# Nanobody mutations against a hypervirulence-associated TUDOR domain protein

The target was a hypervirulence associated TUDOR domain-containing protein from Gammaproteobacteria.

Target sequence: MRDRVRLNPGEELKLEGSRTKGPLGETEIDTYSVINKAGEVVGSVVHSDHTAIKGFKRTQTLVQKDAEGSVLVDKRW

Starting nanobody (numbered sequentially, not by antibody convention): QVQLVETGGGLVQPGGSLRLSCTASGFIDDADLTTWYRQAPGKQRELVAVINSDGDFTNYTDSVRGRFTISRDNTKNMVYLQMNSLKPEDTAVYYCNVTSNYSWGQGTQVTVSS

Folding the sequences together gives this model.
């Protein structure tokens, strides 16, 4: 998923939380802050990864917002 | 799309406290983050605080860390921003939004003035 995130030079993703949803843990949700070189939070990323129980179809989503709340990335695959 | 309404703003003196509420009209997706932003006159909107759907992840911009607390009550479909030790620099219209929304509510005005 990192290849779909838009980072300016010096920005890094910091994993802030990881959780699972569904009775079988079939959805994993990872939440990140975008941190600049000065250590300030300048955005967010939410990545979800769902595996269907029947057929095992995998669906991922990624939403990234900047510090002003504008959506930079909104992808599903 | 979820509709969000901001309430709880007002006029307070420096050092005072306010609690803002963000009320959702529908279900917030498990993958959504809810974020409080603020916009002071003549400035760009800025991120203030972030919370995930379970409430076990929070983060803050440095200027409010230690003074503001974001929280949520999923039984009421609400997200809160507790603002303590308010400063004149906190004067702004405060907005909440979720990761999947592109539109903005009316916001709630917070004014910190002696």

Every structure and effect on binding reported here was computed rather than measured.

## 1. Tyr102Asp

Predicted binding after Tyr102Asp in CDR3 was worse than that of the running best, the starting nanobody. Tyrosine had packed against target Val71 and hydrogen-bonded to target Asp74, whereas the variant could not be placed reliably. A carboxylate probably lost the nonpolar contact and repelled that aspartate.

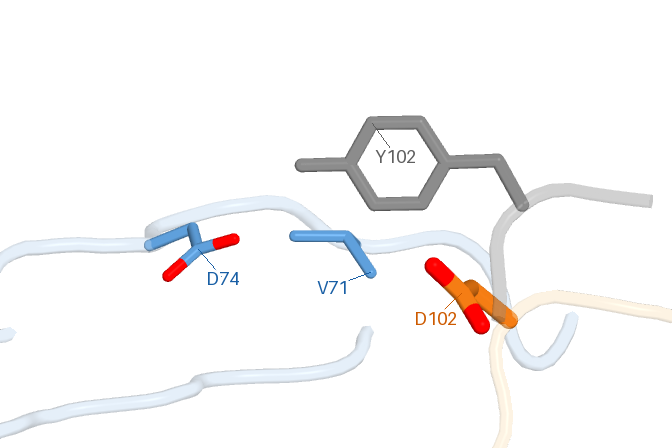
Tyr102Asp beside target Val71 and Asp74, with the old side chain gray, the new one orange and target residues blue. Here and below, any dashes link polar atoms that lie close in one sampled model; only those that persist from model to model count as bonds in the text.

## 2. Ala31Ser and Thr99Val

One would expect the Ala31Ser/Thr99Val variant to bind about as tightly as the running best. In CDR1, Ser31 rested against target Ile29, which alanine had only grazed, and neighboring Asp30 gained a salt bridge to target Arg19. In CDR3, Val99 kept the backbone hydrogen bond to target Lys65 and added packing against target Ser44 and Val46. These contacts brought no net benefit, and the pair was dropped.

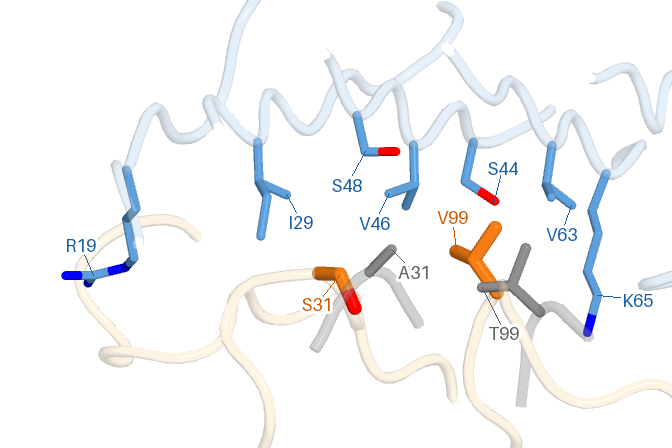
Ala31Ser and Thr99Val with target Arg19, Ile29, Ser44, Val46 and Lys65.

## 3. Leu33Asp

The Leu33Asp variant showed reduced predicted binding. This CDR1 leucine had lain against target Thr31, and without it no dependable binding mode emerged. Stripping water from a charge at a packed position was a plausible cost.

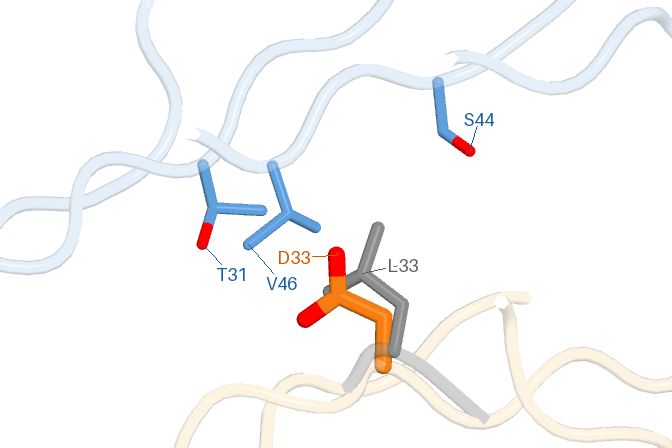
Leu33Asp, laid onto the earlier pose, with target Thr31, Ser44 and Val46.

## 4. Asn59Ser

Modelled binding after Asn59Ser in CDR2 was on par with that of the running best. The shorter serine scarcely reached target Val41, against which asparagine had packed, suggesting that this contact contributed little. Asparagine was retained.

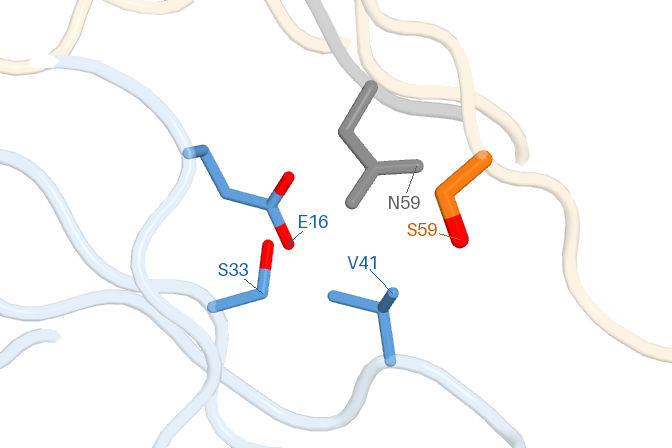
Asn59Ser near target Glu16, Ser33 and Val41.

## 5. Thr99Trp

The Thr99Trp variant was expected to bind about as tightly as the running best. The indole spread over target Thr31, Tyr32, Ser33 and Ser44, and the backbone bond to target Lys65 survived. However, binder Asp30 lost its backbone hydrogen bond to target Arg19, perhaps cancelling the gain. Threonine stayed.

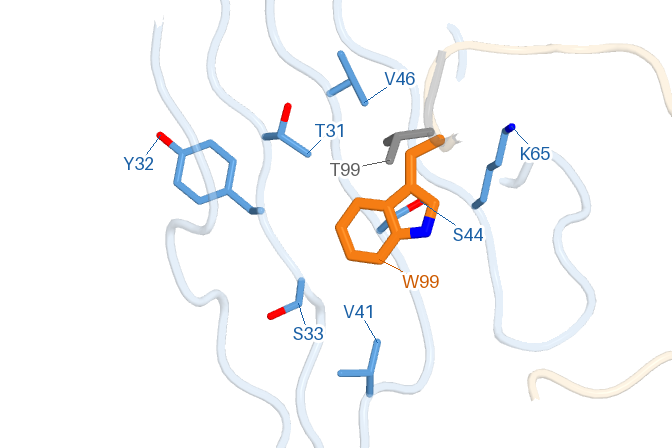
Thr99Trp with target Thr31, Tyr32, Ser33, Ser44 and Lys65, the old binder laid onto the new pose.

## 6. Asn52Asp

The Asn52Asp variant showed weaker binding in the prediction. This CDR2 asparagine had made no persistent contact with the target, yet the variant's placement became uncertain. The contacts did not explain the loss.

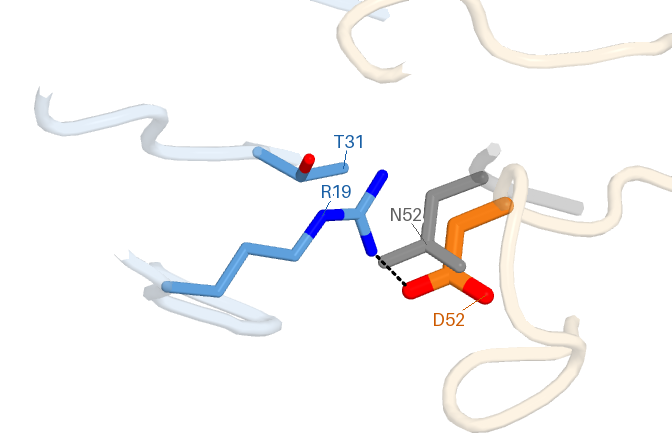
Asn52Asp near target Arg19 and Thr31.

## 7. Ala31Ser and Phe57Trp

Predicted binding after Ala31Ser and Phe57Trp was better than that of the running best, and both were carried forward. Ser31 packed against target Ile29 and formed a backbone hydrogen bond to target Thr31, while binder Asp30 gained a salt bridge to target Arg19. In CDR2, Trp57 kept phenylalanine's contact with target Glu16 and also reached target Ser33 and Val41. This design alone could not apportion the credit.

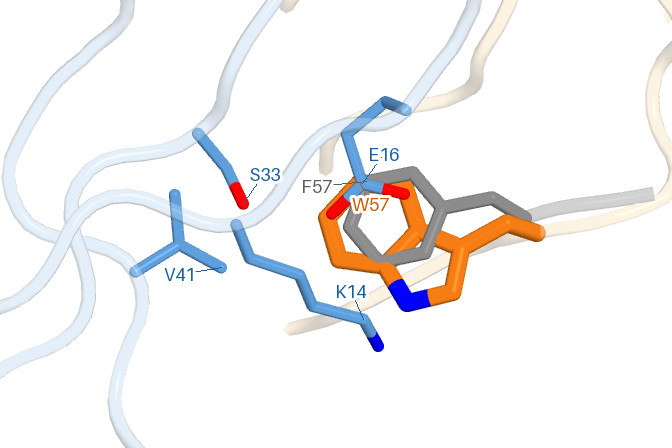
Phe57Trp with target Lys14, Glu16, Ser33 and Val41, the old binder laid onto the new pose.

## 8. Asn101Tyr and Tyr102Leu

One would expect the Asn101Tyr/Tyr102Leu variant to bind more weakly than the running best. In CDR3, Tyr101 merely preserved the backbone bond to target Lys65. Leu102 touched target Val63 but gave up tyrosine's contacts with target Val71 and Asp74, a possible but unisolated cause.

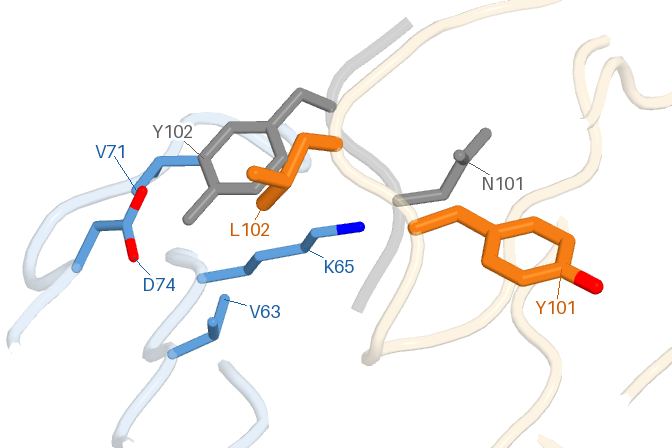
Asn101Tyr and Tyr102Leu with target Val63, Lys65, Val71 and Asp74.

## 9. Ser31Phe and Tyr102Trp

The Ser31Phe/Tyr102Trp variant showed reduced computed binding. Phe31 packed against target Lys21 and Ile29 but lost the backbone bond to target Thr31. Binder Asp30 also lost its packing against target Arg19 and a salt bridge to target Lys21, so the ring may have crowded CDR1. Trp102 lay against target Val71 and Asp74 without tyrosine's hydrogen bond.

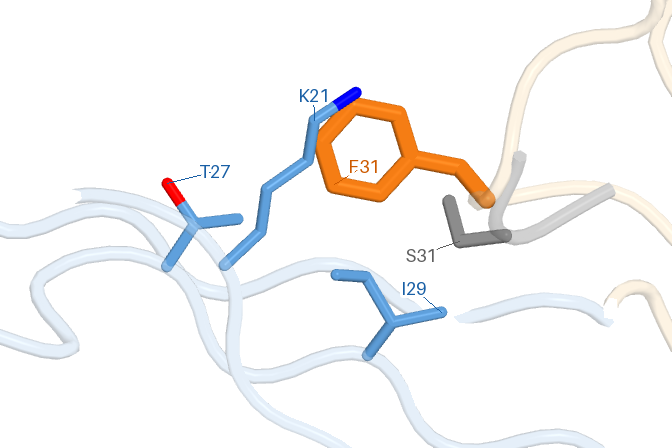
Ser31Phe with target Lys21, Thr27 and Ile29, the old binder laid onto the new pose.

## 10. Trp57Phe

Modelled binding after the reversion Trp57Phe was better than that of the running best, which it replaced. Phenylalanine packed against target Lys14 and Glu16, relinquishing target Ser33 and Val41, and binder Tyr102 gained contact with target Val63. The smaller ring may have let the nanobody settle better. Since only Ala31Ser now differed from the start, the gain in design 7 could be traced to serine.

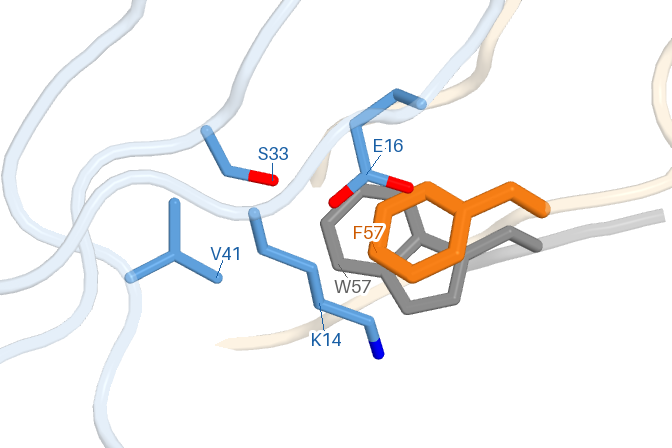
Trp57Phe with target Lys14, Glu16, Ser33 and Val41.

## 11. Phe57Lys and Tyr102Trp

The Phe57Lys/Tyr102Trp variant was expected to bind more tightly and became the running best. Lys57 lost contact with target Lys14 but stayed against target Glu16, whose charge could suit it, although no salt bridge appeared. Trp102 covered target Val63, Val71 and Asp74 without tyrosine's hydrogen bond, and binder Ser53 gained a hydrogen bond to target Arg19. Neither mutation was isolated, but the result suggested that Phe31 had been the liability in design 9.

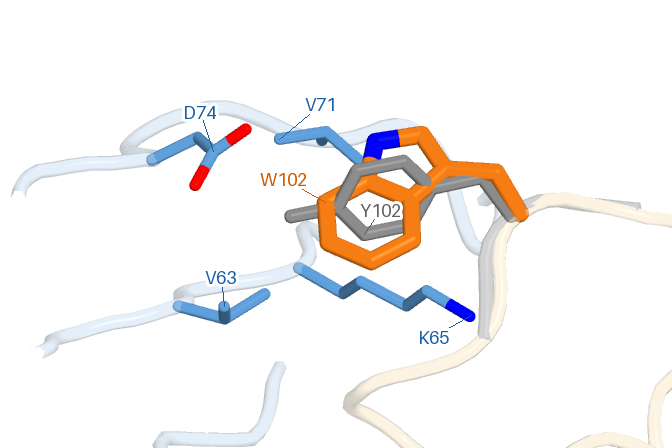
Tyr102Trp with target Val63, Lys65, Val71 and Asp74.

## 12. Asp54Tyr and Lys57Trp

The Asp54Tyr/Lys57Trp variant showed greatly reduced predicted binding. In CDR2, Tyr54 replaced a salt bridge to target Arg19 with packing alone. Trp57 hydrogen-bonded to target Glu16 and added contact with target Ser33, but binder Asn52 no longer touched that glutamate. Both the lost charge pair and the indole's bulk may have contributed.

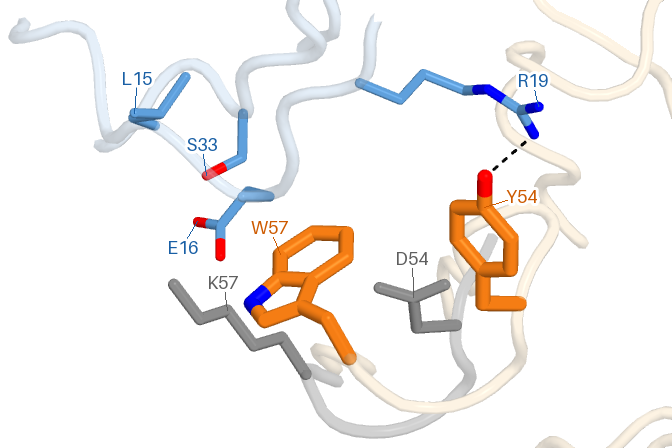
Asp54Tyr and Lys57Trp with target Leu15, Glu16, Arg19 and Ser33.

## 13. Asp29Ser and Asp30Asn

Computed binding after Asp29Ser and Asp30Asn was far worse than that of the running best, with no trustworthy pose. Both CDR1 aspartates had formed salt bridges to target Lys21, and Asp30 another to target Arg19. Neutral side chains presumably could not replace this attraction.

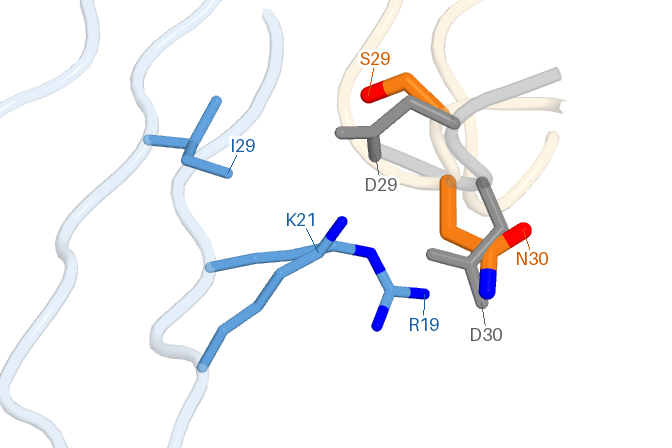
Asp29Ser and Asp30Asn with target Arg19, Lys21 and Ile29.

## 14. Val50Asp and Asn59Asp

One would expect the Val50Asp/Asn59Asp variant to bind much more weakly than the running best. Both CDR2 residues had rested against target Val41, and the variant could not be positioned with confidence. Since position 59 had tolerated serine, charge beside this nonpolar residue, or the loss of binder Val50, seemed the likelier cause.

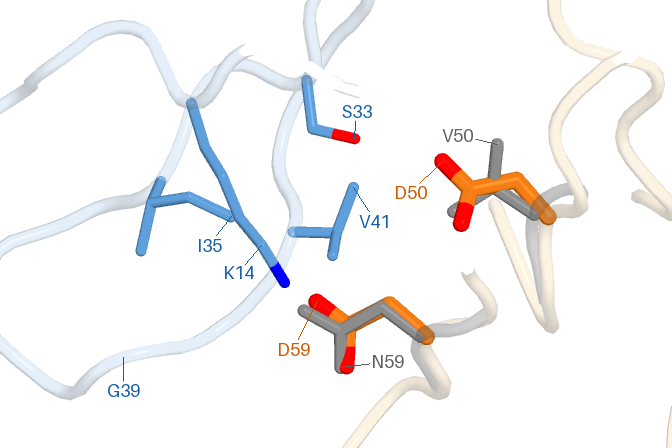
Val50Asp and Asn59Asp, laid onto the earlier pose, with target Lys14, Ile35 and Val41.

## 15. Asp32Phe and Thr99Ser

The Asp32Phe/Thr99Ser variant showed sharply reduced modelled binding and no reliable placement. Asp32 in CDR1 had only brushed target Thr31 and Val46, whereas Thr99 had by now hydrogen-bonded to target Ser44 and packed along target Ser44, Val45 and Val46. Losing threonine's methyl group or altering the shape of CDR1 could have been responsible.

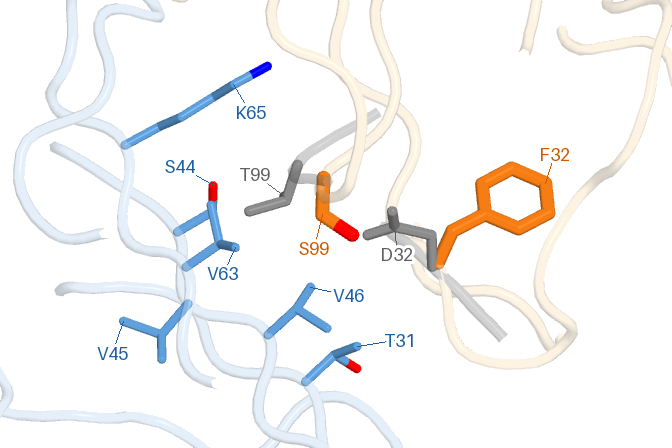
Asp32Phe and Thr99Ser, laid onto the earlier pose, with target Thr31, Ser44, Val45 and Val46.

## 16. Asp32Ile and Trp102Gly

Predicted binding after Asp32Ile and Trp102Gly was far worse than that of the running best, again without a dependable pose. Glycine removed the ring covering target Val63, Val71 and Asp74. Asp32 had contributed little contact and was never mutated alone, so its share remained unclear.

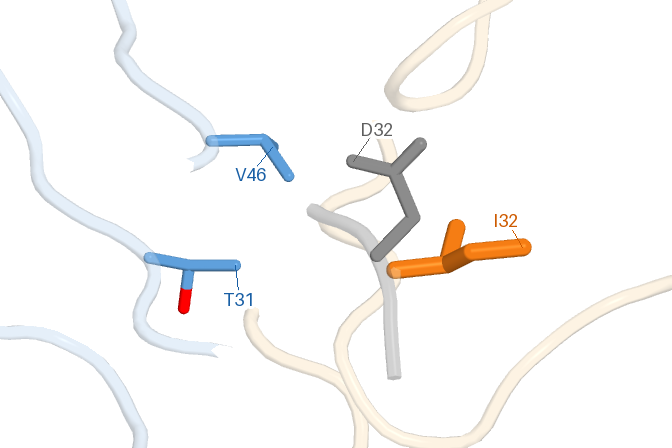
Asp32Ile, laid onto the earlier pose, with target Thr31 and Val46.

## The best design and the target's preferences

Design 11, carrying Ala31Ser, Phe57Lys and Tyr102Trp, was best overall. It was predicted to bind far better than the start, with moderate confidence in its interface.

Final sequence: QVQLVETGGGLVQPGGSLRLSCTASGFIDDSDLTTWYRQAPGKQRELVAVINSDGDKTNYTDSVRGRFTISRDNTKNMVYLQMNSLKPEDTAVYYCNVTSNWSWGQGTQVTVSS

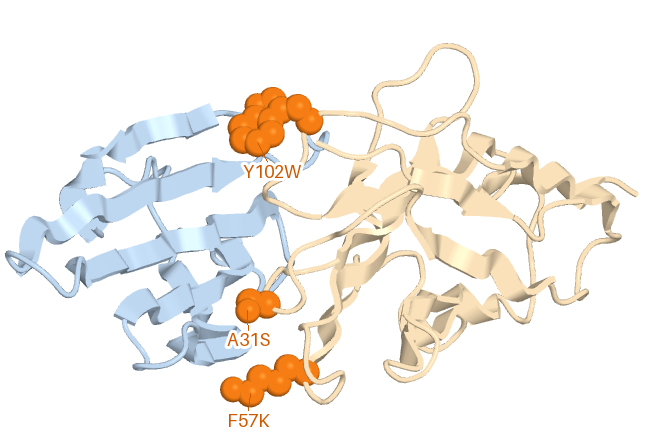
The final complex, with the target pale blue, the binder pale orange and side chains differing from the start as orange spheres.

The predictions favored acidic side chains at binder positions 29, 30 and 54, facing target Arg19 and Lys21, and a small serine at 31 against target Ile29. They favored an aromatic ring at binder position 102 over target Val63, Val71 and Asp74, with tryptophan there and lysine at 57, beside target Glu16, as the best pairing. Nonpolar Leu33 and Val50 of the binder suited target Thr31 and Val41.

Binder positions 98, 99 and 101 offered backbone hydrogen bonds to target Lys65, and position 99 accepted threonine, valine or tryptophan. Framework Tyr37, Gln44, Arg45, Leu47 and Trp104 held the target's Ala67–Gly69 loop but were never varied.

The predictions argued against aspartate at binder positions 33, 52 and 102 and against tryptophan at 57. On the evidence of paired mutations, they also disfavored neutralizing the acidic residues, bulk at 31, hydrophobic residues at 32, acids facing target Val41 and loss of the ring at 102. Additional contacts alone did not ensure better predicted binding.